The starting design was a 65-residue minibinder with three strands and a helix. It had no reliably predicted placement on its target, a diguanylate cyclase domain-containing protein from Clostridioides difficile. All structures and effects on binding described here were computed, not measured.

Target sequence: DIVIGEYIVLIEIDNLKMIKVYEGHNVVDKILCYFVSLLNKELINSTSIIRLGGDEFIVIFSSDVDKNYVYSQLEALRENFLKVFSKYKYLSFSYGVDTVKRNLKLTIVELDKKMYKNKKKFDKNDY

Starting binder sequence: MIRKYRVFILYKVDGKKKGFVRYVESSDGKKKAEKEGEKQVKKVREKYKDKPDLRVRSFVIERIN

A model of the two together, with the target as the first chain:
Amino acid sequence: DIVIGEYIVLIEIDNLKMIKVYEGHNVVDKILCYFVSLLNKELINSTSIIRLGGDEFIVIFSSDVDKNYVYSQLEALRENFLKVFSKYKYLSFSYGVDTVKRNLKLTIVELDKKMYKNKKKFDKNDY
Amino acid sequence: MIRKYRVFILYKVDGKKKGFVRYVESSDGKKKAEKEGEKQVKKVREKYKDKPDLRVRSFVIERIN
């Protein structure tokens, strides 16, 4: 079970369907394999990584870490991901961060809102 | 109007946390998505019926976009 007070992160890889249409499923598979490897390698203090589908992930961090550390790890991860796949300018990922609450459904609803806001921030930067 | 739902299935088995998502479209609210969640929970329970440490739940969230 997910423990109350842990940090929970919802991640979605942006625009992967578009890449599948233009580049094919072999490129999508390479992106997904690299992303999973990056999650495991770079999120050292995570306690769990849960793949929810082809493009969605939940990551759990211990409550012992500072929340600013969680954000800094996710931003560093995004920078690395963007550098590796720089030829696909519309490829990124979006995330939301919160603590696990007693009502997990509401926790995930708030994560989804935060993830959406994170996505909108980067769309502005792509003018 | 057709709405899009994410049906999350989260479970823990053999000390590991796992999950997957099903996408459901419905014009009649989230009931269809809830039924899909119930169906998927039953499948996970059957798959791991010999694992007494299995914990599984589902829930439905409307997709914002």

## Mutant 1: R6K+V21P+F59Y

Binder Arg6, Val21 and Phe59, on the first, second and third strands, had no assignable contacts. Carrying R6K+V21P+F59Y, the binder was predicted to bind worse than the start, and its placement stayed uncertain. Proline lacks a backbone NH and may have disturbed the second strand, though it was not tested alone.

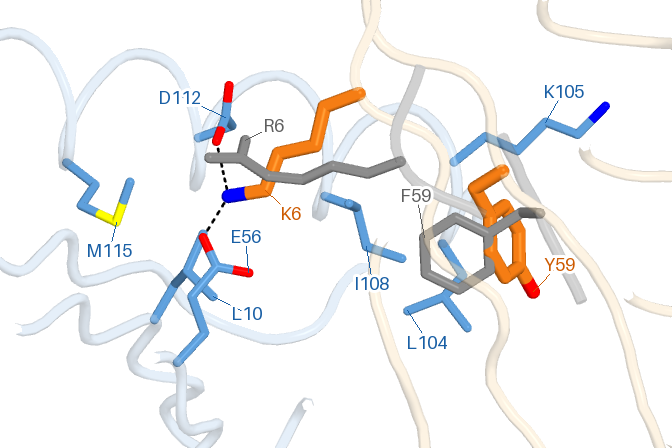
F59Y and R6K, old side chains gray and new ones orange, with target Leu10, Glu56, Leu104, Lys105, Ile108 and Asp112 in blue. Dashes in these pictures mark polar contacts in a single prediction; the discussion ignores those that don't recur across predictions.

## Mutant 2: L10F+K30R+I64V

Binder Leu10 (first strand), Lys30 (helix) and Ile64 (terminal loop) likewise had no defined partners. Swapped into the starting design, these mutations impaired predicted binding. No dependable complex emerged to explain why.

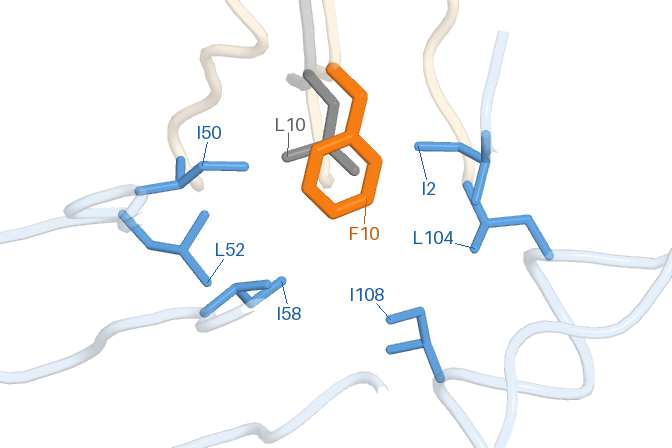
L10F with target Ile2, Ile50, Leu52, Ile58, Leu104 and Ile108.

## Mutant 3: R57Y

Binder Arg57, on the third strand and without known contacts, traded its charge for an aromatic ring. Modelled engagement of the target waned. The binder remained unplaced, so contacts offered no explanation.

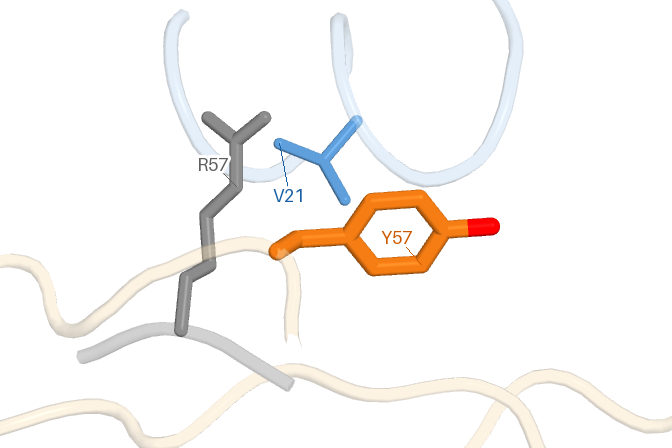
R57Y with target Val21, the old binder overlaid on the new pose.

## Mutant 4: R6E+K12H+G19V

Binder Arg6 and Lys12 on the first strand and Gly19 on the second had no established contacts. With R6E+K12H+G19V, the binder was impaired in computed binding and still found no settled position. The three effects could not be separated, and the start remained the running best.

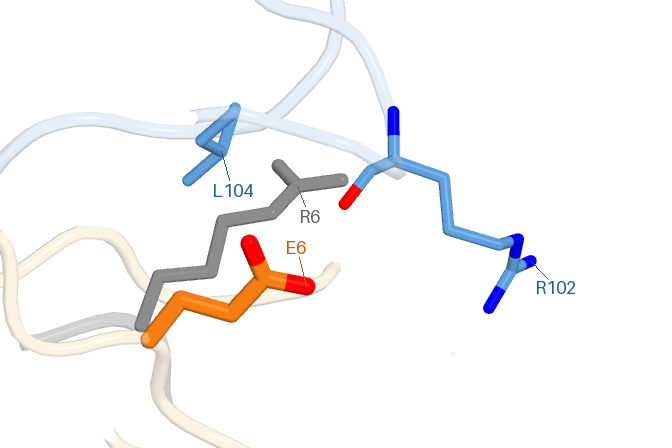
R6E with target Arg102 and Leu104, the old binder overlaid on the new pose.

## Mutant 5: F59Y

This mutation added a hydroxyl to binder Phe59, which had no defined partner. On its own, F59Y boosted predicted binding, and the mutant became the running best.

The binder now had a credible placement, with Tyr59 against Leu104, Lys105 and Ile108 on a target helix. Tyrosine plausibly suited the edge of a hydrophobic patch, where its ring could cover nonpolar atoms while its hydroxyl stayed in water. Its benefit had apparently been masked by the accompanying mutations in mutant 1.

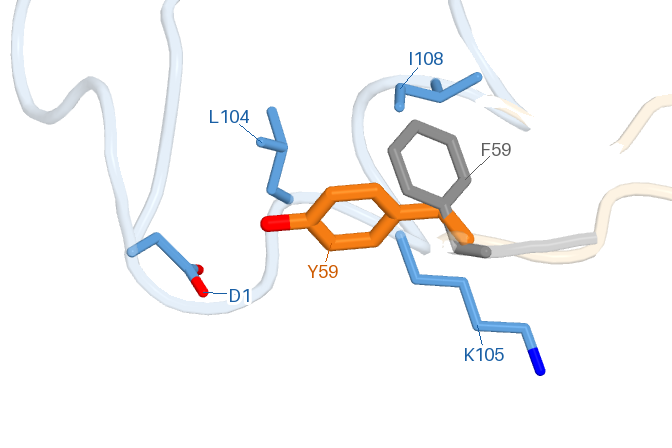
F59Y with target Asp1, Leu104, Lys105 and Ile108.

## Mutant 6: K17P+F20M+V21M

On the binder's second strand, Lys17 lay against target Val3, Ser48 and Ile60 and formed a salt bridge with target Glu6. Binder Phe20 grazed target Leu52, while binder Val21 rested on that leucine and shared a backbone hydrogen bond with it. Predicted engagement by the triple mutant intensified, and all three mutations were carried forward.

Pro17 sat against target Ser48 and Ile50, Met20 remained marginal, and Met21 kept the backbone bond. Binder Arg6 and Arg57 gained packing against target Asp112 and Ile2, respectively, while binder Tyr23 lost its hydrogen bond to target Glu56. A compact proline may have suited the largely nonpolar surface, but no single mutation could be credited.

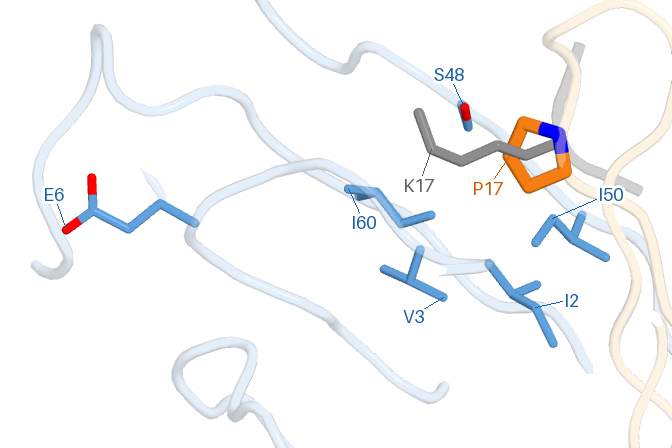
K17P with target Val3, Glu6, Ser48, Ile50 and Ile60.

## Mutant 7: G19W

Binder Gly19 lightly touched target Ile50, Arg51 and Leu52. Carrying G19W, the binder was predicted to bind far worse than the running best. It could no longer be placed reliably, probably because the second strand ran too close to the target to admit an indole ring.

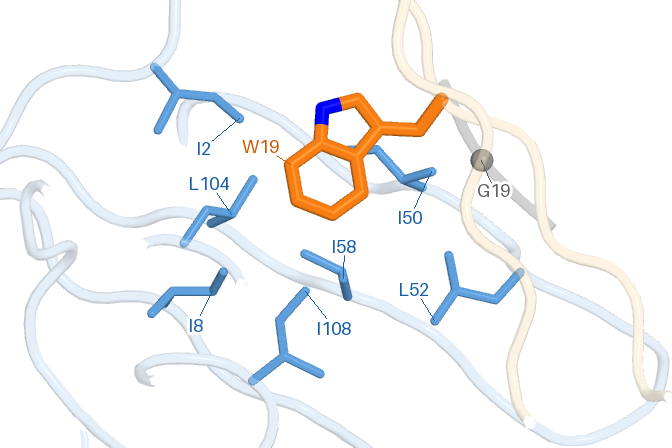
G19W with target Ile2, Ile8, Ile50, Leu52 and Ile58.

## Mutant 8: R6K

Binder Arg6 formed salt bridges with target Glu56 and Asp112 and leaned on the latter. Swapped into the running best, R6K boosted computed binding and was kept.

Lys6 preserved those contacts. Around target Glu56, binder Met21 gained packing and binder Tyr23 recovered its hydrogen bond. The smaller charged group may have satisfied both acids while leaving its neighbours more room.

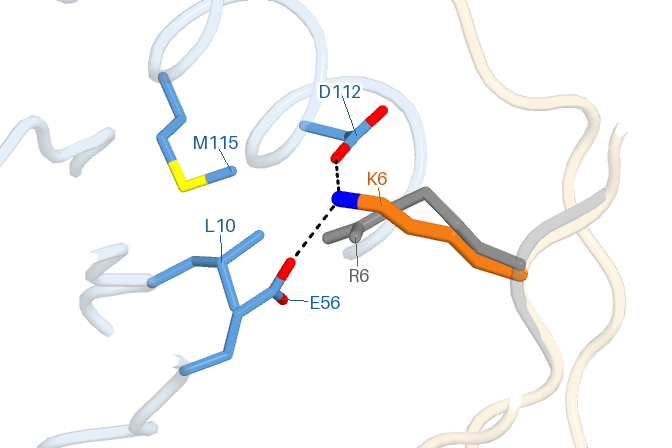
R6K with target Leu10, Glu56, Asp112 and Met115.

## Mutant 9: V56E+I64P

Binder Val56, on the third strand, brushed target Ile2, and binder Ile64 lay against target Lys113 and Tyr116. Modelled engagement by this mutant waned sharply.

Glu56 of the binder found no lasting partner, and Pro64 held only target Tyr116, which binder Asn65 no longer packed against. Binder Lys12 and Arg57 both left target Ile2, with Lys12 moving to target Asp1. Both ends of the interface seemed to have loosened.

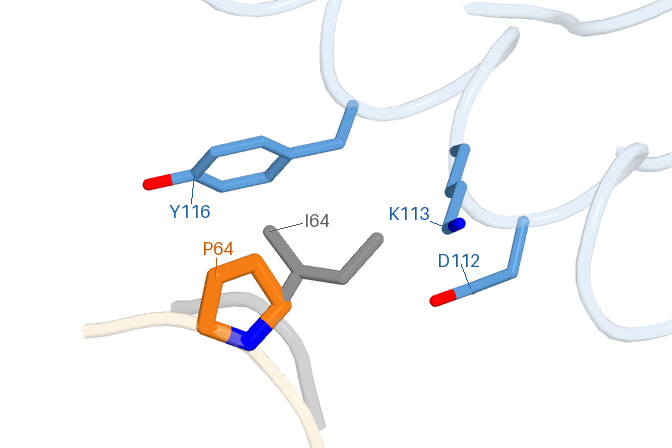
I64P with target Asp112, Lys113 and Tyr116.

## Mutant 10: V56E

Here only binder Val56, at the fringe of target Ile2, was replaced. With V56E alone, the binder was greatly impaired in predicted binding and lost its defined placement. The glutamate was thus enough for a large loss without I64P. Valine's faint contact hardly explained this; it may instead have supported the binder's own fold.

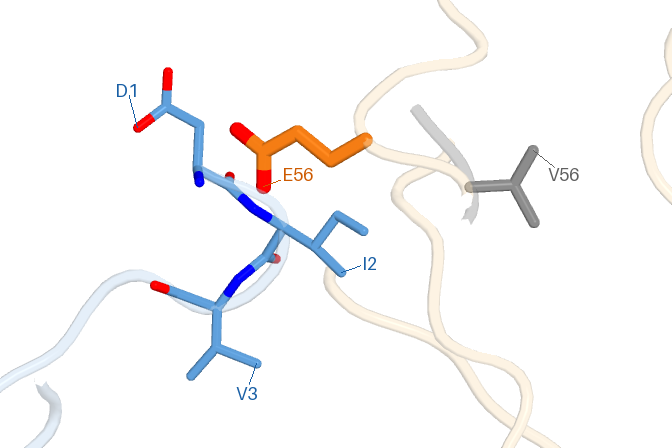
V56E overlaid on the earlier design's pose, with target Asp1, Ile2 and Val3.

## Mutant 11: L10F+M20I

Binder Leu10 skimmed a hydrophobic patch of target Ile2, Leu52, Ile58, Leu104 and Ile108, and binder Met20 just reached target Leu52. Introduced into the running best, L10F+M20I severely impaired modelled binding.

Phe10 pressed against target Ile58, Leu104 and Ile108, Ile20 stayed peripheral, and binder Arg63 gained salt bridges with target Glu12 and Asp112. However, binder Phe8 came off target Leu10, and binder Lys12 and Arg57 came off target Ile2. The larger ring may have shifted the sheet at a cost the new contacts could not repay, although M20I could have contributed.

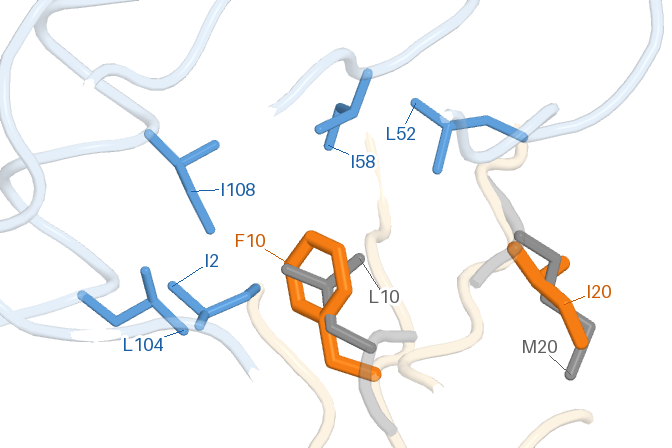
L10F and M20I with target Ile2, Leu52, Ile58, Leu104 and Ile108.

## Mutant 12: K18V

Binder Lys18, on the second strand, made glancing contact with target Ile50. Predicted engagement by the K18V mutant persisted essentially unchanged, and the mutation was not kept. Val18 touched the same residue just as lightly, while binder Pro17 lost its packing with target Ser48. The lysine's charge seemed to matter little.

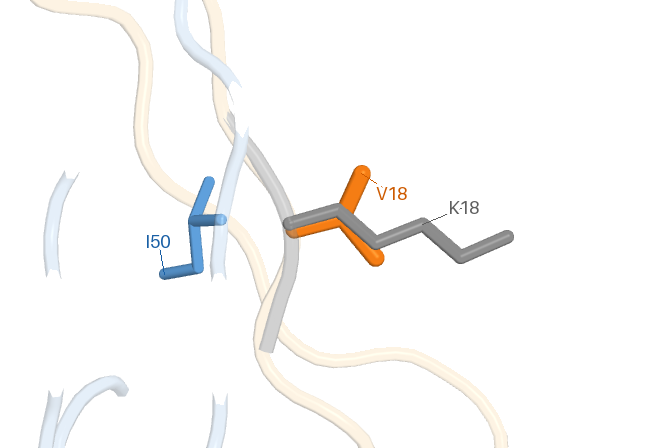
K18V with target Ile50.

## Mutant 13: L10E+M21S

Binder Leu10 faced the hydrophobic patch, and binder Met21 lay on target Leu52 and Glu56, hydrogen bonding to the leucine's backbone. Carrying L10E+M21S, the binder fell far below the running best in computed binding, with no trustworthy placement. Burying a charge among aliphatic side chains was a likely cost, as was losing methionine's packing, but neither was isolated.

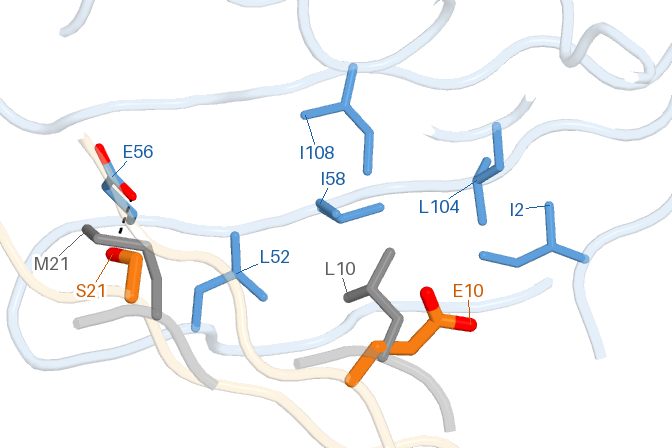
M21S and L10E with target Ile2, Leu52, Glu56, Ile58, Leu104 and Ile108.

## Mutant 14: L10S+V56L

Binder Leu10 sat loosely over the patch around target Ile58, and binder Val56 grazed target Ile2. Swapped into the running best, L10S+V56L strongly impaired predicted binding and left the complex undefined. Serine was probably too small and polar to cover the patch, though leucine may also have suited the third strand less well than the beta-branched valine.

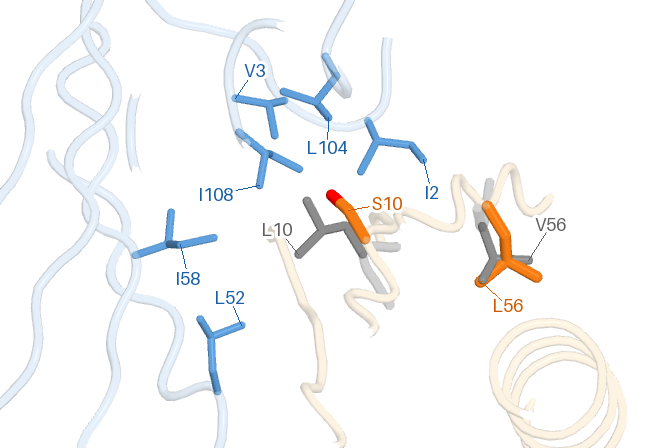
L10S and V56L overlaid on the earlier design's pose, with target Ile2, Val3, Leu52, Ile58, Leu104 and Ile108.

## Mutant 15: K12R+K18M

Binder Lys12 rested on target Ile2, and binder Lys18 brushed target Ile50. Modelled engagement by this mutant intensified, and it became the running best.

Arg12 hydrogen bonded to the backbone of target Ile2 and lay against both Ile2 and Ile4. Met18 remained marginal, and binder Asn65 lost its packing with target Tyr116. The contacts pointed to arginine's longer reach and extra hydrogen bond donors as the likelier cause, though K12R was not tested alone.

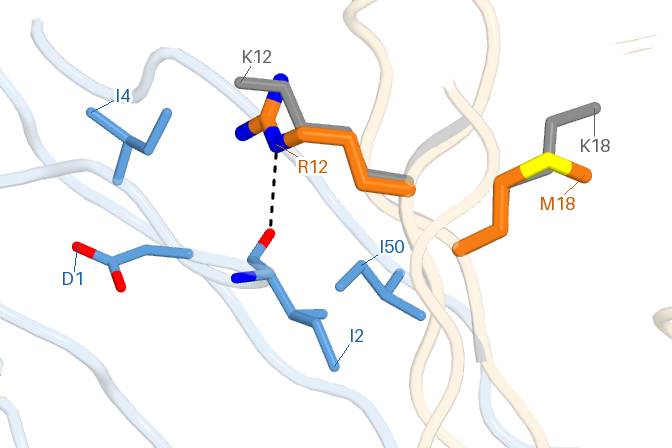
K12R and K18M with target Asp1, Ile2, Ile4 and Ile50.

## Mutant 16: K6R

Binder Lys6, bridging target Glu56 and Asp112, was returned to arginine. With K6R, the binder was predicted to bind far worse than the running best and had no dependable placement. The direction agreed with mutant 8, but arginine had earlier made the same salt bridges, so contacts did not explain the size of the loss.

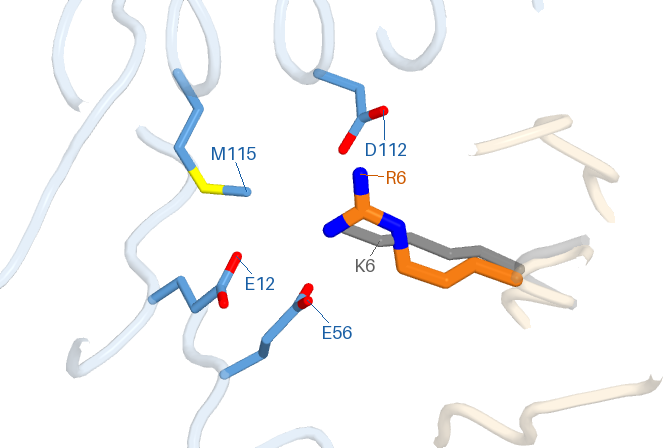
K6R overlaid on the earlier design's pose, with target Glu12, Glu56, Asp112 and Met115.

## The final design

The overall best was mutant 15, which carried R6K+K12R+K17P+K18M+F20M+V21M+F59Y. It had a confidently modelled interface and was predicted to bind far better than the start.

Final binder sequence: MIRKYKVFILYRVDGKPMGMMRYVESSDGKKKAEKEGEKQVKKVREKYKDKPDLRVRSYVIERIN

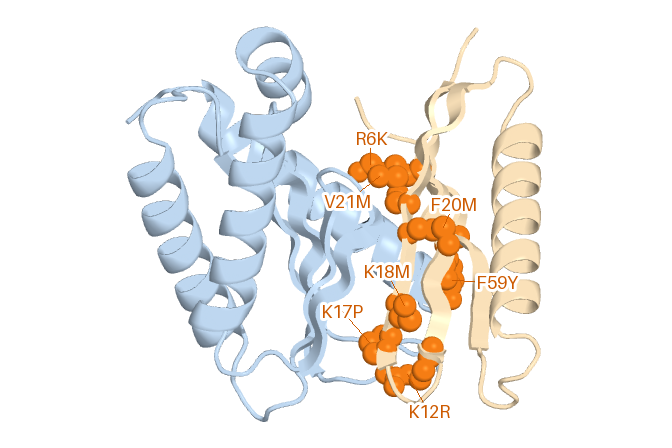
The final complex, with the target pale blue, the binder pale orange and side chains that differ from the start as orange spheres.

## What this target wants

The predictions favored a binder sheet laid across hydrophobic target strands and a neighbouring helix. At the centre, binder Phe8 covered target Leu10, Leu52 and Ile108, and binder Leu10 met target Ile58. Along the helix, binder Tyr59 lay on Leu104, Lys105 and Ile108, binder Ile61 on Ile108 and Val109, and binder Ile64 on Lys113 and Tyr116. Of these aromatic and aliphatic choices, only tyrosine over phenylalanine at 59 was tested singly.

Around that core, the models preferred lysine to arginine at binder position 6, between target Glu56 and Asp112, with binder Tyr23 also bonding to Glu56. Binder Arg12 against the target's N-terminal loop, Pro17 on target Ser48, Ile50 and Ile60, and Met21 pairing its backbone with target Leu52 were each favored in combination with other mutations. Binder position 18 appeared tolerant.

The predictions argued against bulk at binder Gly19 and glutamate at binder Val56. Less directly, because other mutations came with them, they also disfavored proline or serine at binder position 21 and an aromatic, acidic or small polar replacement for binder Leu10.